Side-chain edits in a nanobody against metalloproteinase inhibitor 4

The target, metalloproteinase inhibitor 4: MPWSPLDALSWALVLRLLALLRPPGLGEACTCAPAHPQQHVCHSALVIRAKISSEKVVPASEDPTDTQKLIRYEIKQIKMFKGFEKAKDVQYVYTPFDSSLCGVKLETNSQKQYLLTGQILSDGKVFIHLCNYIEPWEDLSWVQRESLNHHYHQNCGCQITTCYAVPCTISAPNECLWTDWLLERKLYGYQAQHYVCMKHVDGICTWYRGHLHLRKEYVDIIQP

The starting nanobody binder, numbered sequentially along its chain: EVQLLESGGGEVQPGGSLRLSCAASGFTFGLSVMSWYRQAPGKQREWVSTIDISDDIAYAESVKGRFTISRDNAKNTLYLQMSSLRAEDTAVYYCAARNMAAGPWDDPREESVQYWGQGTLVTVKP

Here is the predicted structure of the unmutated complex.
């Protein structure tokens, strides 16, 4: 039996407590607030499916005191789900060069396709970062791929509230509680992959599993 | 070196107007979510307004309709136009910059702020 007051089990506990006391950003240079894929679509100016052709490092601005850099990705747009009014055919997307500024690394010159969500800067540049919803297309569920066409965008009148701890209760009729973090300890769990927060004809929002290909009649077909 | 330098504070009568400016350098201003916060004596610092990289804007309820946030990316300058000032608007006003990637752009929490200005005092006389 170990005779130390801080035996092997106690030392393991101390080491875990010390790890919890590490400064924010050590080994985690970019920290994102959780958002459901529907929230990402609703809050993003642009949502596209694309391949990445090439990359180039460019200055972030023309200001000589600004030493920040961007990666400019040349893309081939496969489909645009949102943003038609502002950018009909996107050729370039920009991201911070530094991962500490939430830069995104994308595979270039490959067959890999991505879902990209992002913003359009005041100078017209399309800008993406790690806290946007950016996924390999192959990693999206069928429900997510289907919902990108209409369901996410059509239901931006619903609120999605992240549950971090209990109690977590609905405070408005148009609110869905997002519990993936609470129940699964995942940023994108079961609700993110398979559910849409849908607004019914009475203005109440509820989680709905997206198996059906029925856009405007979705509420009329819903079974209890 | 990153700098956020506020100016335009001062004393004003109730119902008056002031325009605050925040001159930014040392970072990419157009890629930052910019906010104003304020701290009245003896109180916690509170969020006032935010403008994101696409110029979408949010205000705290207490200032909505009276304050207007704006930015000029060519001049690396953030503005806050304050109108209909009241005694409860007396505070030190802080310019804040945060990485747009630190969460939803309209999140009022201070945790995502990367850079703070030194503050400028606004006093609304009784």
């Amino acid at each position: 039996m170990p005779w130390s007051p801080l035996d092997a089990l106690s030392w393991a506990l101390v080491l875990r407590l010390l790890a919890l006391l590490r400064p924010p950003g050590l080994g985690e240079a970019c920290t994102c607030a959780p958002a459901h894929p529907q929230q990402h679509v609703c809050h993003s100016a642009l949502v596209i499916r694309a391949k990445i052709s090439s990359e180039k490092v460019v200055p972030a601005s023309e200001d000589p005191t600004d030493t920040q850099k961007l990666i400019r990705y040349e893309i081939k747009q496969i489909k645009m789900f949102k943003g038609f009014e502002k950018a009909k055919d996107v050729q370039y997307v920009y991201t911070p060069f530094d991962s500490s500024l939430c830069g995104v690394k994308l595979e270039t010159n490959s067959q890999k396709q991505y879902l990209l969500t992002g913003q359009i800067l005041s100078d017209g540049k399309v800008f993406i970062h790690l806290c946007n919803y950016i996924e390999p297309w192959e990693d999206l569920s069928w429900v997510q791929r289907e919902s990108l066409n209409h369901h996410y965008h059509q239901n931006c009148g619903c609120q999605i509230t992240t549950c971090y701890a209990v109690p977590c209760t609905i405070s408005a009729p148009n609110e869905c509680l997002w519990t993936d973090w609470l129940l699964e300890r995942k940023l994108y769990g079961y609700q993110a992959q398979h559910y849409v927060c849908m607004k019914h004809v009475d203005g109440i929002c509820t989680w709905y599993r997206g198996h059906l290909h029925l856009r405007k009649e979705y509420v009329d077909i819903i079974q209890p | 070196e990153v700098q956020l330098l506020e100016s335009g504070g001062g004393e004003v009568q109730p119902g008056g107007s002031l325009r605050l400016s925040c001159a930014a350098s040392g970072f990419t201003f157009g890629l930052s979510v910019m906010s104003w916060y304020r701290q009245a004596p003896g109180k916690q610092r509170e969020w006032v307004s935010t403008i994101d990289i696409s110029d979408d804007i949010a205000y705290a309820e207490s200032v909505k309709g009276r304050f207007t946030i704006s930015r000029d990316n060519a001049k690396n300058t953030l503005y806050l136009q304050m109108s209909s000032l009241r005694a409860e608007d007396t505070a030190v006003y802080y310019c804040a910059a945060r990485n747009m990637a630190a969460g939803p752009w309209d999140d009022p929490r201070e945790e995502s702020v990367q850079y703070w200005g030194q503050g400028t005092l606004v006093t609304v006389k009784p």

Every structure and outcome here is a computed prediction, with no laboratory measurement behind it.

Step 1. Is the target predicted to be bound less tightly after changing binder glycine 30 to tyrosine?

Result: No, about equally tightly. In the binder's CDR1 loop, Gly30 has no lasting target contact, whereas Tyr30 hydrogen-bonds to the backbone of target Ala60 and rests against Ala60 and Leu121. The added contacts bring no clear gain, so the start remains the working design.

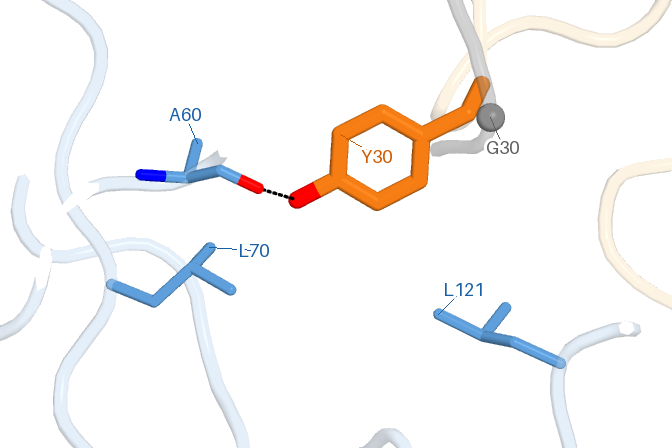
Glycine 30 to tyrosine, with the old residue gray, the new one orange, and target Ala60, Leu70 and Leu121 blue. In every panel, a dashed line is a polar contact in that particular model; some don't hold up in repeat predictions, and the text doesn't count them.

Step 2. Does changing binder methionine 100 to phenylalanine give the target a stronger predicted partner than the working design?

Result: Yes, a far stronger one. In CDR3, Met100 lies against target Phe127 and His129; Phe100 keeps both and also reaches Pro96 and Cys102. A rigid nonpolar ring may fit this patch better than a flexible chain. The binder also shifts, and its Ile53 and Asp55 gain hydrogen bonds to target Ser122. The edit joins the working design.

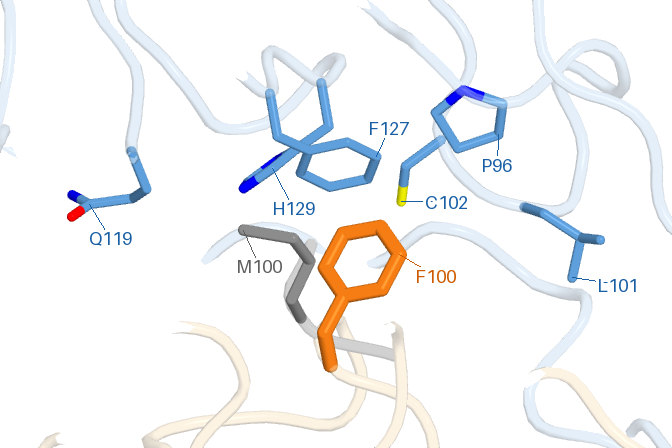
Methionine 100 to phenylalanine, with target Pro96, Cys102, Phe127 and His129.

Step 3. With Phe100 in place, how would changing binder glycine 30 to tyrosine alter the modelled interaction?

Result: It likely wouldn't change it. Gly30 only grazes target Leu121, while Tyr30 packs against it and bonds to the target's Ala60 backbone. However, binder Leu31 loses target Leu121, and binder Ile53 loses its hydrogen bonds to target Ser122. Gains and losses may cancel, and Gly30 stays.

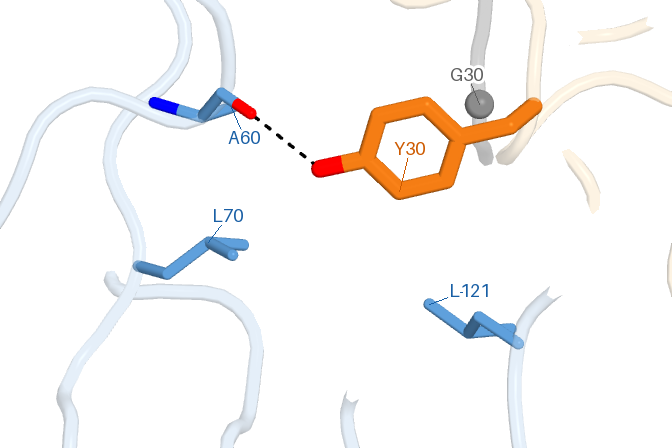
Glycine 30 to tyrosine, with target Ala60, Leu70 and Leu121.

Step 4. Does changing binder serine 112 to leucine improve or worsen predicted binding?

Result: It worsens it greatly. Neither the small polar serine nor the larger nonpolar leucine holds a target contact at this CDR3 position, so the contacts do not explain the drop. The working design keeps Ser112.

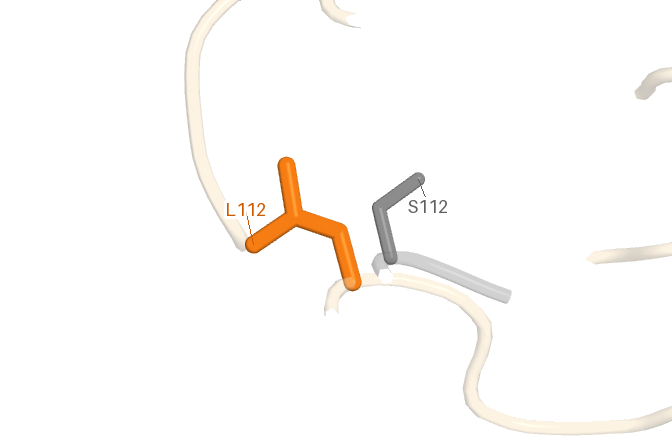
Serine 112 to leucine, with no target residue near enough to draw.

Step 5. What does changing binder threonine 28 to glycine, leucine 31 to isoleucine and phenylalanine 100 to methionine do to predicted affinity?

Result: It lowers it sharply. Beforehand, Thr28 in CDR1 touches target Ala60 and hydrogen-bonds to Asp66 and Gln68, while binder Leu31 covers target Leu121 and Phe127. The variant cannot be placed reliably, so its contacts are unknown. Glycine removes a hydroxyl, isoleucine moves a branch, and methionine undoes step 2; any of these could contribute. None is kept.

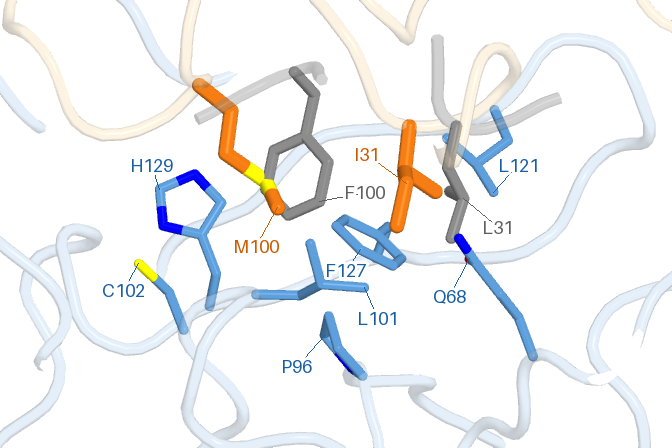
Phenylalanine 100 to methionine and leucine 31 to isoleucine, with target Pro96, Cys102, Leu121, Phe127 and His129.

Step 6. Is changing binder glycine 30 to tyrosine, phenylalanine 100 to proline and serine 112 to leucine favourable or unfavourable for predicted binding?

Result: Favourable. Tyr30 bonds to the target's Ala60 backbone and packs against Ala60 and Leu121. Pro100 retains only target His129 among phenylalanine's partners, and Leu112 has no stable contact. The binder shifts: its Ala101 now meets target His129 and Cys131, while its Ile53 and Asp55 give up their bonds to target Ser122.

Proline restricts the backbone and may help seat Ala101, but no single edit can take the credit. All three enter the working design, including the leucine that does so poorly in step 4.

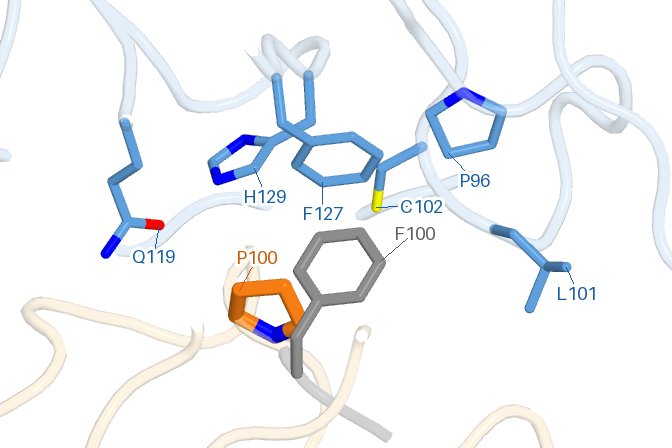
Phenylalanine 100 to proline, with target Pro96, Cys102, Phe127 and His129.

Step 7. Is the target expected to be bound less tightly after changing binder alanine 101 to histidine?

Result: Yes, much less tightly. Ala101 in CDR3 nestles against target Cys102, His129 and Cys131. The histidine variant has no dependable placement, but a bulky polar ring probably overfills a space suited to a methyl group. Ala101 stays.

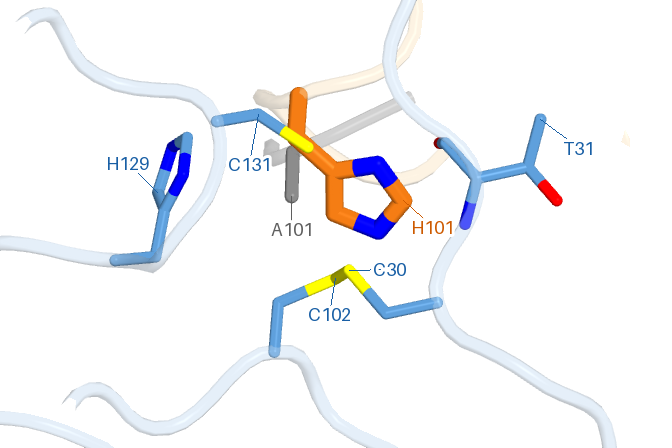
Alanine 101 to histidine, with target Cys102, His129 and Cys131.

Step 8. Does changing binder tryptophan 105 to leucine give the target a stronger predicted partner than the working design?

Result: No, a weaker one. Trp105 in CDR3 only brushes target His43, and Leu105 has no lasting contact. The binder shifts, its Leu31 trading target Leu121 for Leu70. The large ring may support the loop's shape, since its slight contact hardly explains the loss. Trp105 is retained.

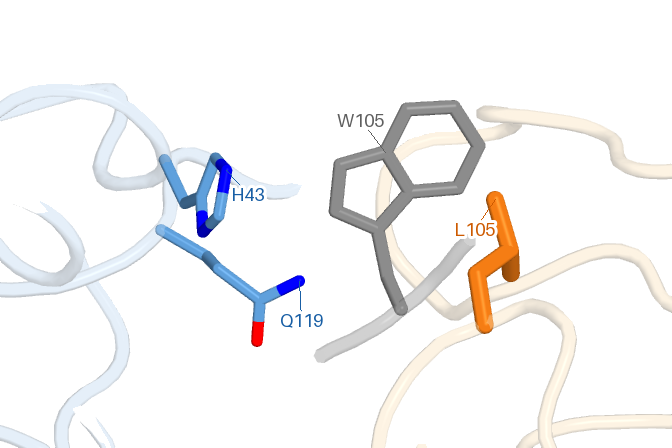
Tryptophan 105 to leucine, with target His43 and Gln119.

Step 9. How would changing binder tyrosine 30 to tryptophan alter the modelled interaction?

Result: It would weaken it greatly. Trp30 keeps the bond to the target's Ala60 backbone and the contact with Leu121, but packs against Leu70 and Lys125 in place of Ala60. Binder Leu31 loses target Leu121. The larger ring may crowd its neighbour, though the contacts do not clearly account for so large a drop. Tyr30 stays.

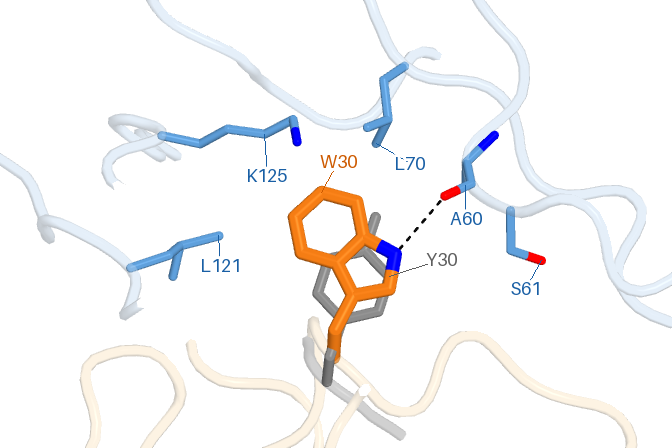
Tyrosine 30 to tryptophan, with target Ala60, Leu70, Leu121 and Lys125.

Step 10. Does changing binder proline 100 to histidine improve or worsen predicted binding?

Result: It worsens it greatly. Pro100 touches only target His129; His100 adds target Phe127 and a hydrogen bond to the Leu101 backbone as the binder shifts. Partly burying a polar ring, or losing proline's constraint, may cost more than these contacts repay. The working design keeps Pro100.

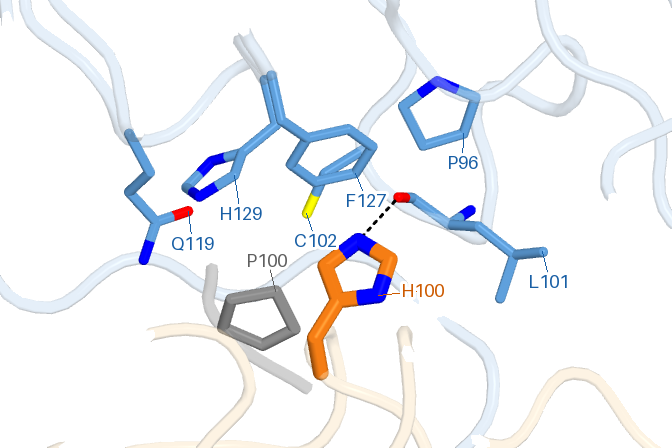
Proline 100 to histidine, with target Leu101, Phe127 and His129.

Step 11. What does changing binder serine 54 to threonine do to predicted affinity?

Result: It raises it. Ser54 in CDR2 hydrogen-bonds to the backbone of target Ile120, whereas Thr54, with its extra methyl group, leans on target Gln119. The binder shifts, gaining hydrogen bonds from its Gly26 backbone to target Thr65 and from its framework Asn76 to target Asp63. Binder Thr28 regains target Ala60, while binder Leu31 loses target Leu121. The benefit may come from this wider repositioning, and Thr54 joins the working design.

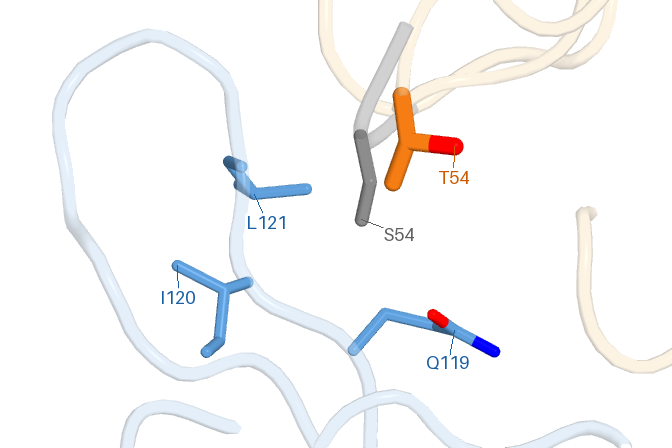
Serine 54 to threonine, with target Gln119, Ile120 and Leu121.

Step 12. Is changing binder threonine 28 to valine, tyrosine 30 to phenylalanine and isoleucine 53 to leucine favourable or unfavourable for predicted binding?

Result: Strongly unfavourable. In the working design, Thr28 bonds to target Asp66 and Gln68, Tyr30 bonds to the target's Ala60 backbone, and Ile53 in CDR2 lies against target Leu121 and Phe127. The edits strip two hydroxyls and reshape a nonpolar side chain. Lost hydrogen bonds are a plausible cause, but the variant's placement is uncertain and the effects cannot be separated. None is carried forward.

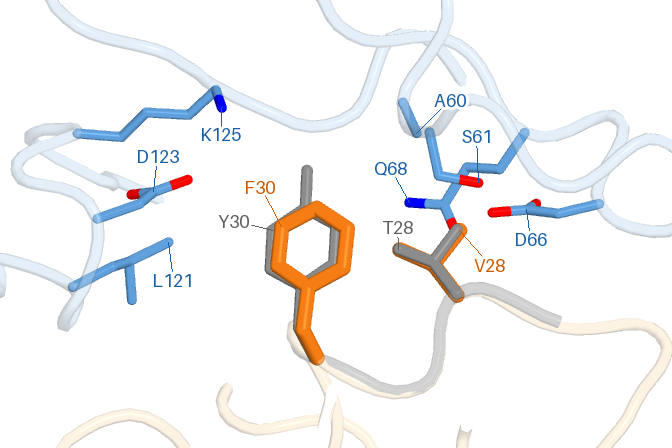
Tyrosine 30 to phenylalanine and threonine 28 to valine, laid onto the working design's pose, with target Ala60, Asp66, Gln68 and Leu121.

Step 13. Is the target predicted to be bound less tightly after changing binder phenylalanine 27 to lysine?

Result: Yes, far less tightly. Phe27 only skims target Asp66, and the variant yields no trustworthy arrangement, so the contacts leave this unexplained. An aromatic residue here often tucks into the nanobody to support CDR1, a role that charged lysine would probably fill poorly. Phe27 stays.

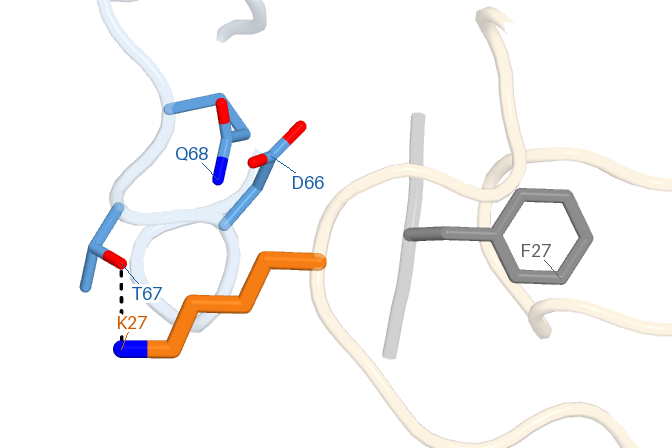
Phenylalanine 27 to lysine, with target Asp66, Thr67 and Gln68.

Step 14. Does changing binder leucine 31 to histidine give the target a stronger predicted partner than the working design?

Result: No, a far weaker one. Leu31 in CDR1 sits against target Leu70 and Phe127, both hydrophobic. The variant cannot be positioned with confidence, but polar histidine is probably a poor match for that surface. Leu31 is retained.

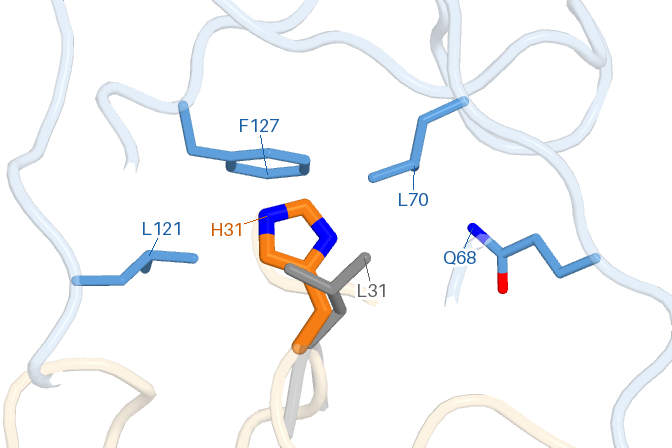
Leucine 31 to histidine, laid onto the working design's pose, with target Leu70, Leu121 and Phe127.

The best design overall is the one from step 11, which differs from the start by Tyr30, Thr54, Pro100 and Leu112. It ranks far above the start, and its interface is predicted with moderate confidence.

Its sequence: EVQLLESGGGEVQPGGSLRLSCAASGFTFYLSVMSWYRQAPGKQREWVSTIDITDDIAYAESVKGRFTISRDNAKNTLYLQMSSLRAEDTAVYYCAARNPAAGPWDDPREELVQYWGQGTLVTVKP

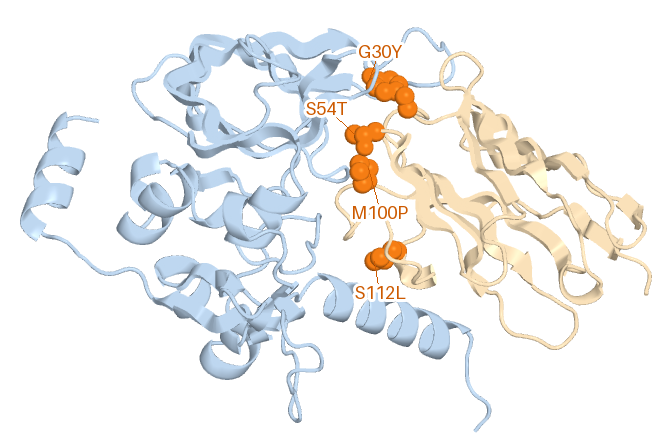
The whole complex, with the target pale blue, the binder pale orange, and side chains that differ from the start as orange spheres.

Against this target, the predictions favour nonpolar side chains at binder positions 31 and 53, covering target Leu70, Leu121 and Phe127. Hydrogen bonds border that patch: binder Thr28 to target Asp66 and Gln68, the binder's Gly26 backbone to target Thr65, and binder Asn76 to target Asp63. Threonine is preferred to serine at binder position 54, beside target Gln119. Binder Tyr30 fits against target Ala60 and Leu121, though it looks neutral alone.

In CDR3, the predictions favour a nonpolar ring at position 100, either phenylalanine or, alongside Tyr30 and Leu112, proline. Next to it, binder Asn99 bonds to the target's Leu101 backbone, and the binder's small Ala101 fits against target Cys102, His129 and Cys131. They disfavour histidine at binder positions 31, 100 and 101, tryptophan at 30, and leucine at 112 as a lone edit. They also favour keeping binder Phe27 and Trp105, although these aromatic residues scarcely reach the target.